Mutational analysis of a minibinder designed against TsaE

The target was TsaE, a protein of tRNA threonylcarbamoyladenosine biosynthesis, from a member of the bacterial candidate phyla. Its binding site combined strands, which offered aromatic rings among charged side chains, with neighbouring loops and an acidic helical patch. The binder was a helical protein of 74 residues. All complexes described here were modelled, and every binding outcome was computed from those models rather than measured.

Target sequence: MLSRDLELRMKRLLKGERETKKFSEKVLNSLNGKNVILLFGELGSGKTTFTQGIAEALGIKERITSPTFVLSRIYKIKLDKLGEFDQLTHFDLYRIKTAEEILDLGLKEYLEDTKTLIVIEWPELVDDMIAPEKKLSLKFSYGEDDMRFVEVF

Starting binder sequence: QEVSEEEREQYRRFFRLYLRDLKRAKKRQDNERLKDYVEFVLRYVERKGKKYGEDLKEKKEVREYAKKLLKELE

At the outset, the binder's first helix lay against the target's strands, including Lys139, Glu151 and Phe153, and reached Glu42 in an adjacent loop. Its second helix met the target's loop residues Tyr94, Trp122 and Glu124, along with the helical Asp127 and Asp128. Each trial was compared with the parent sequence, meaning the best design up to that point, and its mutations were discarded unless stated otherwise.

1. Mutating leucine 17 to tyrosine, in the first helix, gave a predicted loss of binding. Leu17 had packed against the target's Lys139, Glu151 and Phe153, where a branched hydrocarbon could cover both the ring and the nonpolar stems of the charged side chains. Tyrosine may have fitted this surface less well, but the variant could not be placed reliably enough to tell.

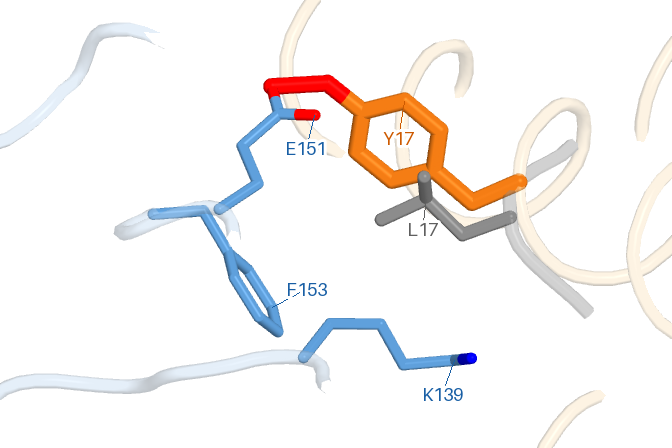
Leucine 17 to tyrosine beside target Lys139, Glu151 and Phe153, with the old side chain in gray, the new in orange and target residues in blue. These views use one predicted model apiece and draw its polar contacts as dashes; the description keeps to bonds found in a majority of the models.

2. Lysine 59 to phenylalanine, in the third helix, was predicted to boost binding greatly. Neither side chain made lasting contact with the target. Elsewhere on the binder, however, Tyr11 gained a hydrogen bond to the target's Asp127, while Lys51 formed a salt bridge and Tyr52 a hydrogen bond with Asp128. The effect was presumably indirect, perhaps through altered packing of the binder's helices. This variant became the parent sequence.

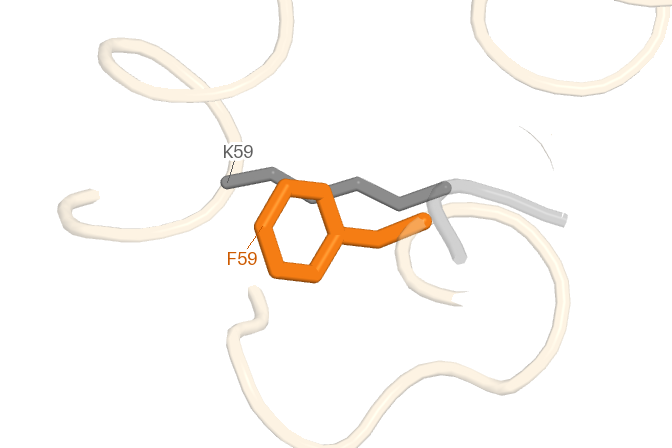
Lysine 59 to phenylalanine, with no target residue near enough to be drawn.

3. With phenylalanine 40 to histidine, in the second helix, computed binding went down. The binder's Phe40 had rested against the target's Tyr94, Trp122 and Glu124. Histidine stayed on the aromatic residues and hydrogen-bonded to the Tyr94 backbone, but left Glu124. Despite some gains elsewhere, the binder also lost the hydrogen bonds from Tyr11 to Asp127 and from Tyr18 to Glu124, and the packing of Leu17 on Lys139. In this background, the smaller, more polar ring seemed to shift the binder at the expense of its first helix.

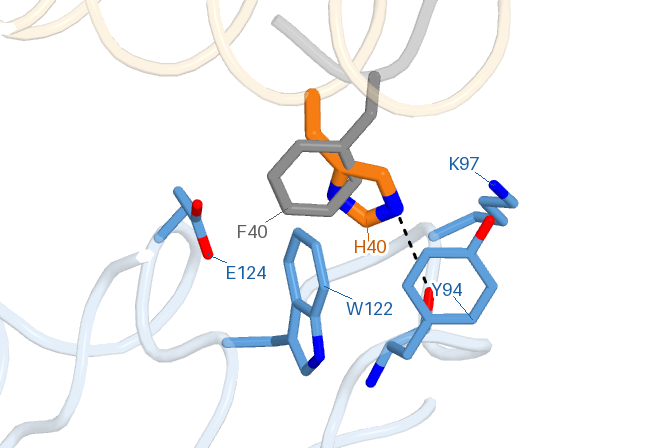
Phenylalanine 40 to histidine near target Tyr94, Lys97, Trp122 and Glu124.

4. The second-helix pair of phenylalanine 40 to tyrosine and lysine 48 to asparagine ranked far lower. The first mutation added a hydroxyl to the ring lying on the target's Tyr94 and Trp122, and the second removed the charge that had paired with Asp127 and Asp128. No dependable binding mode emerged, and the two effects could not be separated.

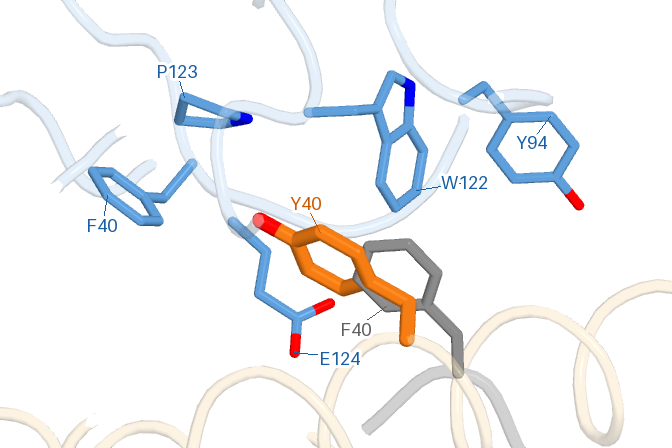
Phenylalanine 40 to tyrosine in the binder, near target Phe40, Tyr94, Trp122 and Glu124.

5. Tyrosine 52 to glutamate, also in the second helix, was expected to make a much weaker binder. Tyr52 had hydrogen-bonded to the target's Asp128. Glutamate would replace that donor with a negative charge facing an acidic patch, so repulsion was a plausible cause, although the variant's position on the target remained uncertain.

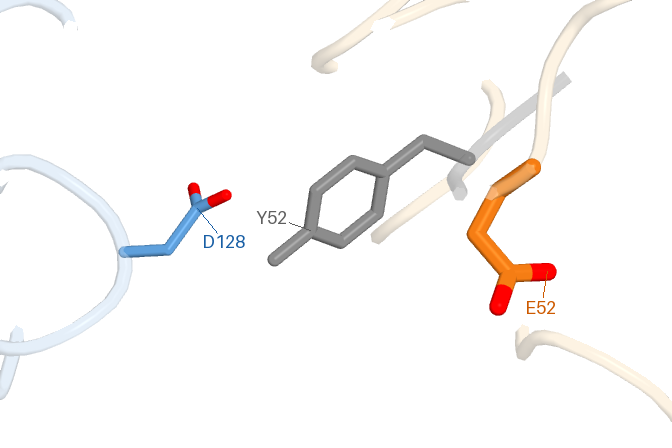
Tyrosine 52 to glutamate beside target Asp128.

6. Arginine 13 to phenylalanine together with leucine 17 to valine, both in the first helix, was predicted to diminish binding. Phe13 packed on the target's Phe153 as arginine had done. The shorter Val17 still touched Lys139 and Glu151 but no longer reached Phe153. The binder's Asp21 also lost its hydrogen bond to Ser141 and lay close to the like-charged Glu42. Poorer coverage of the strands may have contributed, but neither mutation was tested alone.

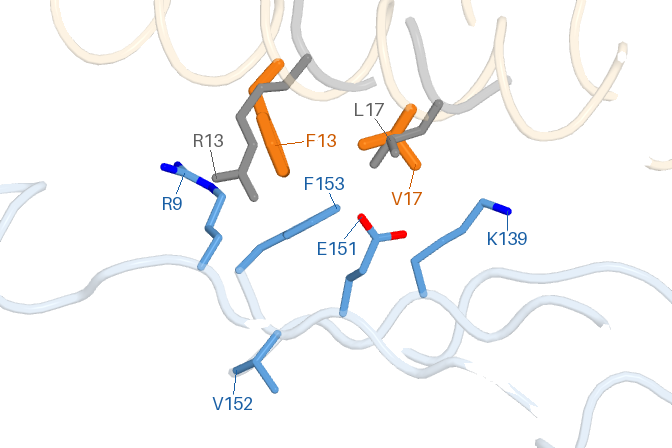
Leucine 17 to valine and arginine 13 to phenylalanine near target Arg9, Lys139, Glu151 and Phe153.

7. A predicted loss followed arginine 20 to asparagine, in the first helix, combined with arginine 33 to leucine, in the second. Arg20 had formed a salt bridge with the target's Glu151 while sitting near the positive Lys11, whereas asparagine made no stable contact. Leu33 preserved the packing on the target's Leu43 but could not replace arginine's hydrogen bond to its backbone. Either missing polar interaction could have mattered.

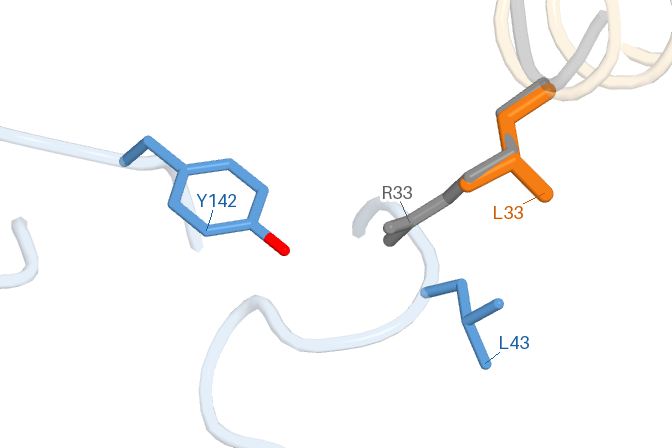
Arginine 33 to leucine near target Leu43 and Tyr142.

8. Computed binding fell sharply with alanine 25 to glutamate, in the first helix, and lysine 51 to serine, in the second. Ala25 had only grazed the target's Glu42, and Lys51 had formed a salt bridge with Asp128. The variant lacked a trustworthy placement, but both mutations made the binder more negative near acidic target residues, a likely disadvantage.

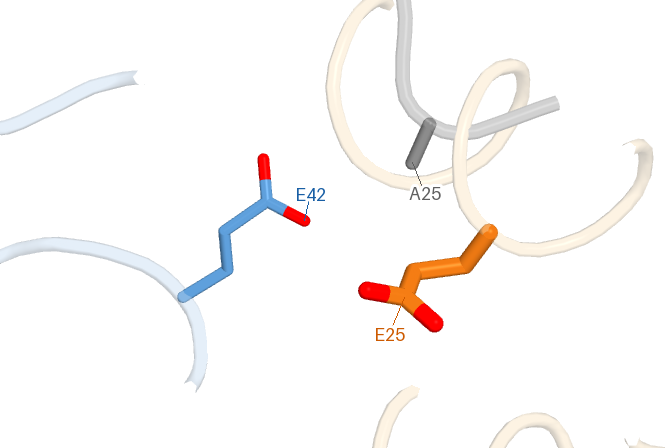
Alanine 25 to glutamate beside target Glu42.

9. Aspartate 21 to glutamate with arginine 28 to leucine, both in the first helix, produced a large predicted loss. Asp21 had formed a salt bridge with the target's Lys139 and a hydrogen bond with Ser141, while Arg28 had paired with Glu42 and lain against Tyr142. Glutamate kept the charge but lengthened its reach, and leucine could form no salt bridge. The complex was too uncertain to show which change mattered more.

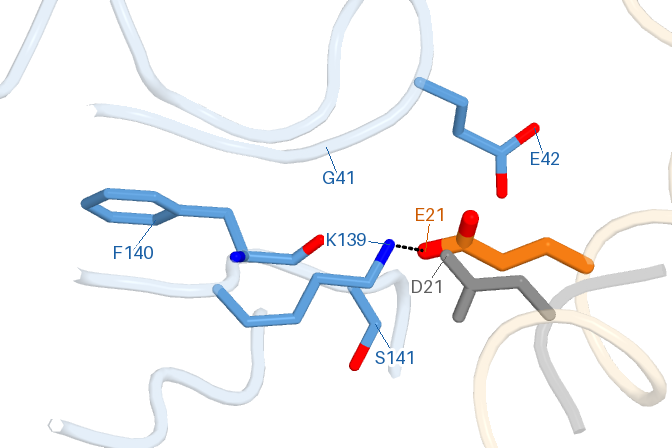
Aspartate 21 to glutamate near target Glu42, Lys139 and Ser141.

10. Arginine 16 to lysine, in the first helix, left computed binding essentially unchanged. Neither residue engaged the target consistently, and the positive charge was conserved, which probably explained the tolerance. The parent sequence was retained.

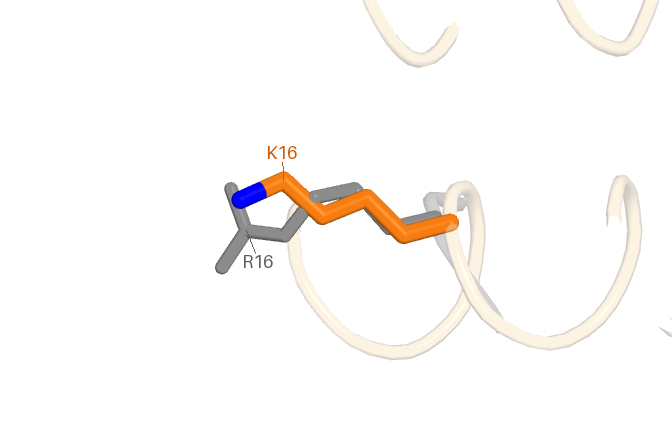
Arginine 16 to lysine, with no target residue within drawing range.

11. A first-helix variant combining tyrosine 11 to arginine, phenylalanine 14 to arginine, tyrosine 18 to phenylalanine and arginine 28 to leucine ranked far lower. In the parent sequence, Tyr11 and Tyr18 had hydrogen-bonded to the target's Asp127 and Glu124, respectively, and Phe14 had packed on the target's Phe40. The mutations removed those hydroxyls, put a charge at a hydrophobic contact and again took away the partner of Glu42. No credible complex resulted, and no single mutation could be blamed.

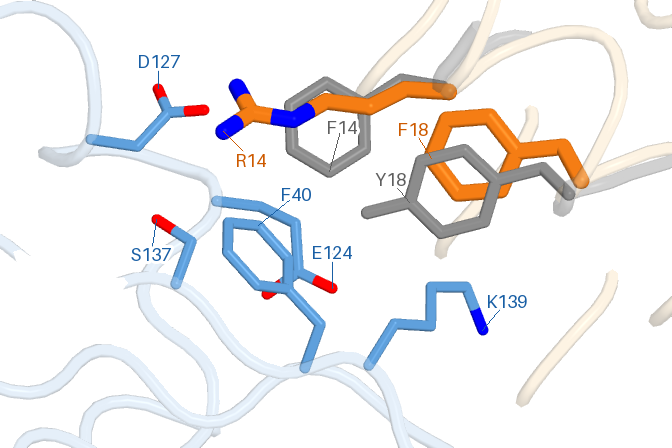
Phenylalanine 14 to arginine and tyrosine 18 to phenylalanine, overlaid on the earlier design's pose, near target Phe40, Glu124, Asp127 and Lys139.

12. Leucine 17 to tryptophan with phenylalanine 40 to methionine was expected to give a weaker binder. Trp17 kept leucine's target partners, so a large ring could be accommodated there, while Met40 retained Trp122 and Glu124 but lost Tyr94. The binder's Arg47 gained bonds to Asp128 and the Glu124 backbone, and Arg24 touched the target's Phe149. These gains apparently did not offset the loss of the links from Tyr11 to Asp127, Asp21 to Ser141 and Lys51 to Asp128.

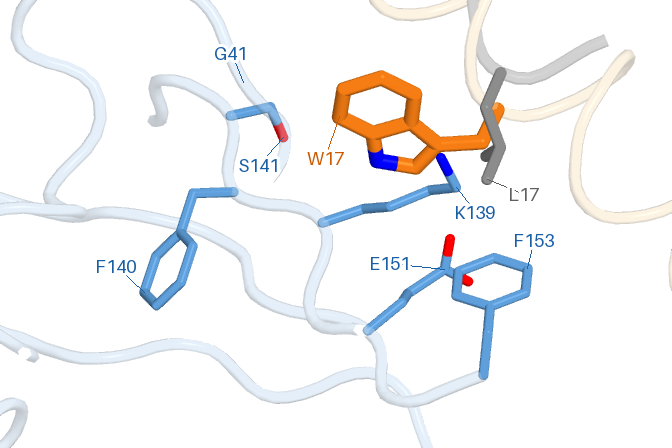
Leucine 17 to tryptophan near target Lys139, Ser141, Glu151 and Phe153.

13. Lysine 48 to isoleucine, in the second helix, lowered computed binding. Lys48 had formed salt bridges with the target's Asp127 and Asp128, whereas isoleucine made no persistent contact. The hydrogen bonds from the binder's Tyr11 and Tyr52 to those aspartates disappeared too. Although the binder's Arg47 now paired with Asp128, the result suggested that the acidic patch favored a positive charge at position 48 itself.

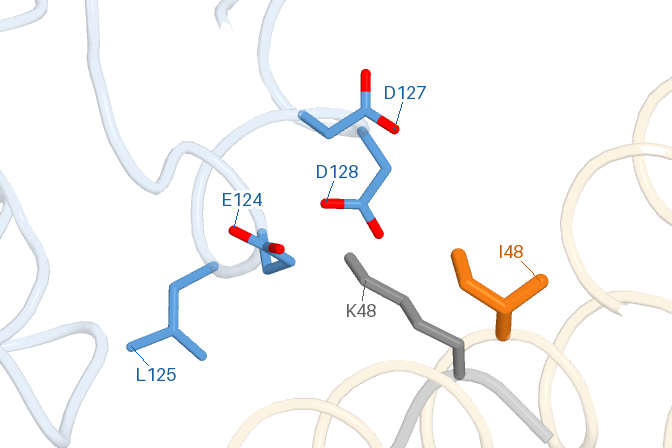
Lysine 48 to isoleucine near target Glu124, Leu125, Asp127 and Asp128.

14. Arginine 28 to methionine, in the first helix, was predicted to diminish binding severely. Methionine kept neither the salt bridge with the target's Glu42 nor the packing on Tyr142, and the binder's Asp21 lost its hydrogen bond to Ser141. This single mutation pointed to Arg28 as an anchor, consistent with the large predicted losses of both variants carrying leucine there.

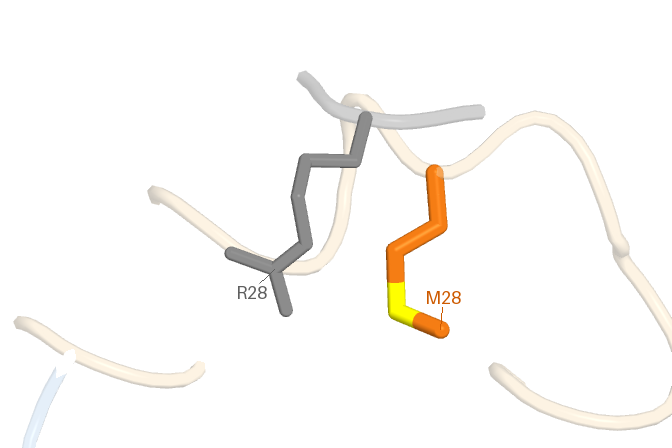
Arginine 28 to methionine, with the old binder overlaid on the new pose and no target residue close enough to be drawn.

15. Phenylalanine 14 to methionine with arginine 20 to tyrosine, both in the first helix, brought a predicted gain. The flexible Met14 kept contact with the target's Phe40 and also reached Lys139 and Phe153. Tyr20 gave up the salt bridge to Glu151 but removed a positive charge near Lys11, packed on Ser141 and hydrogen-bonded to the Tyr142 backbone. Elsewhere, the binder's Gln10 met Phe153 and Gln29 bonded to Glu42, while Tyr11 released Asp127. Either mutation could have been responsible, and both entered the parent sequence.

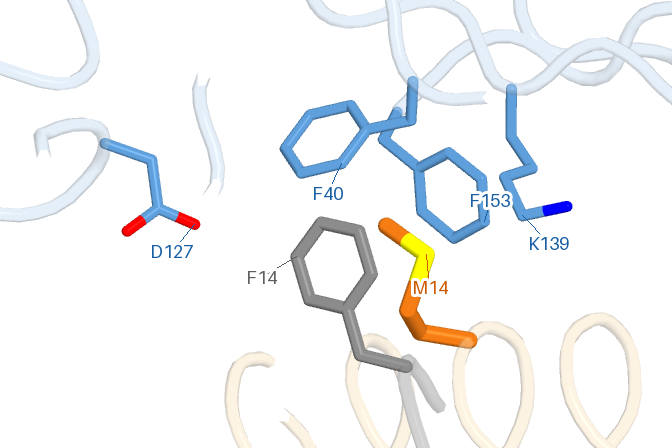
Phenylalanine 14 to methionine near target Phe40, Asp127, Lys139 and Phe153.

16. The combination of glutamine 10 to tyrosine, tyrosine 20 to glutamate, phenylalanine 40 to histidine and lysine 50 to proline was expected to be a stronger binder. Tyr10 kept the contact with the target's Phe153 and added packing and a hydrogen bond at Ser137. Glu20 exchanged tyrosine's contacts for a salt bridge with Lys11. His40 held on to Trp122 and Glu124 and gained a hydrogen bond to the latter, unlike in trial 3, while position 50 remained out of steady contact. The binder's Tyr11 regained Asp127, though Gln29 and Arg47 lost hydrogen bonds. All four mutations were kept, with their individual contributions unresolved.

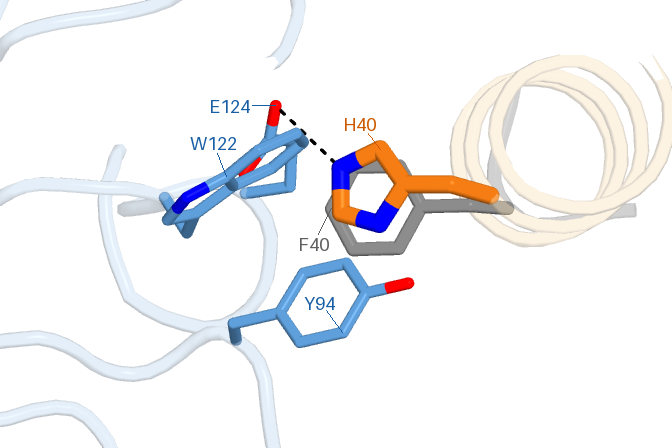
Phenylalanine 40 to histidine near target Tyr94, Trp122 and Glu124.

The design from trial 16 was the best overall. It ranked far higher than the starting binder and had a confidently modelled interface, differing from the start by Tyr10, Met14, Glu20, His40, Pro50 and Phe59.

Final binder sequence: QEVSEEEREYYRRMFRLYLEDLKRAKKRQDNERLKDYVEHVLRYVERKGPKYGEDLKEFKEVREYAKKLLKELE

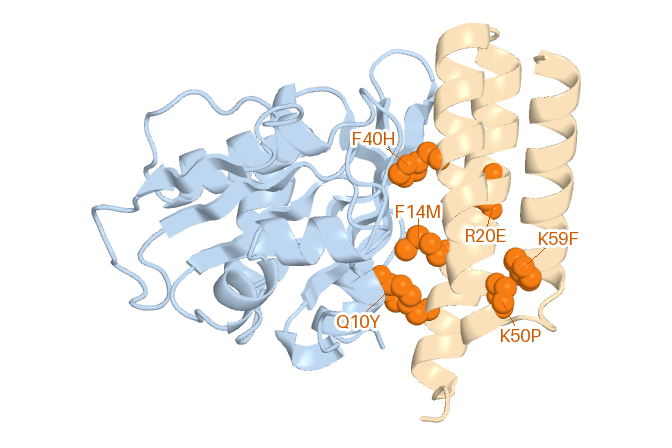
The whole final complex, with the target in pale blue, the binder in pale orange and side chains differing from the start as orange spheres.

Overall, the predictions favored a binder with nonpolar packing on the target's strands and complementary polar groups around it. Single mutations supported arginine at binder position 28 against the target's Glu42 and Tyr142, lysine at 48 and tyrosine at 52 against the Asp127 and Asp128 patch, and leucine at 17 against Lys139, Glu151 and Phe153. Phenylalanine at 59 was strongly favored despite lying outside the interface.

Less direct evidence, from combined mutations, favored tyrosine at binder position 10 and methionine at 14 near the target's Phe153, glutamate at 20 opposite Lys11, aspartate at 21 beside Lys139 and Ser141, and lysine at 51 beside Asp128. Tyrosines at 11 and 18 supplied hydrogen bonds to Asp127 and Glu124, as Arg33 did to the Leu43 backbone. Position 40 appeared to suit a ring against Trp122, with histidine succeeding only alongside other changes. The predictions argued against removing the positive charges at 28 and 48, replacing Leu17, or placing acidic side chains opposite the target's Asp128 and, less certainly, Glu42.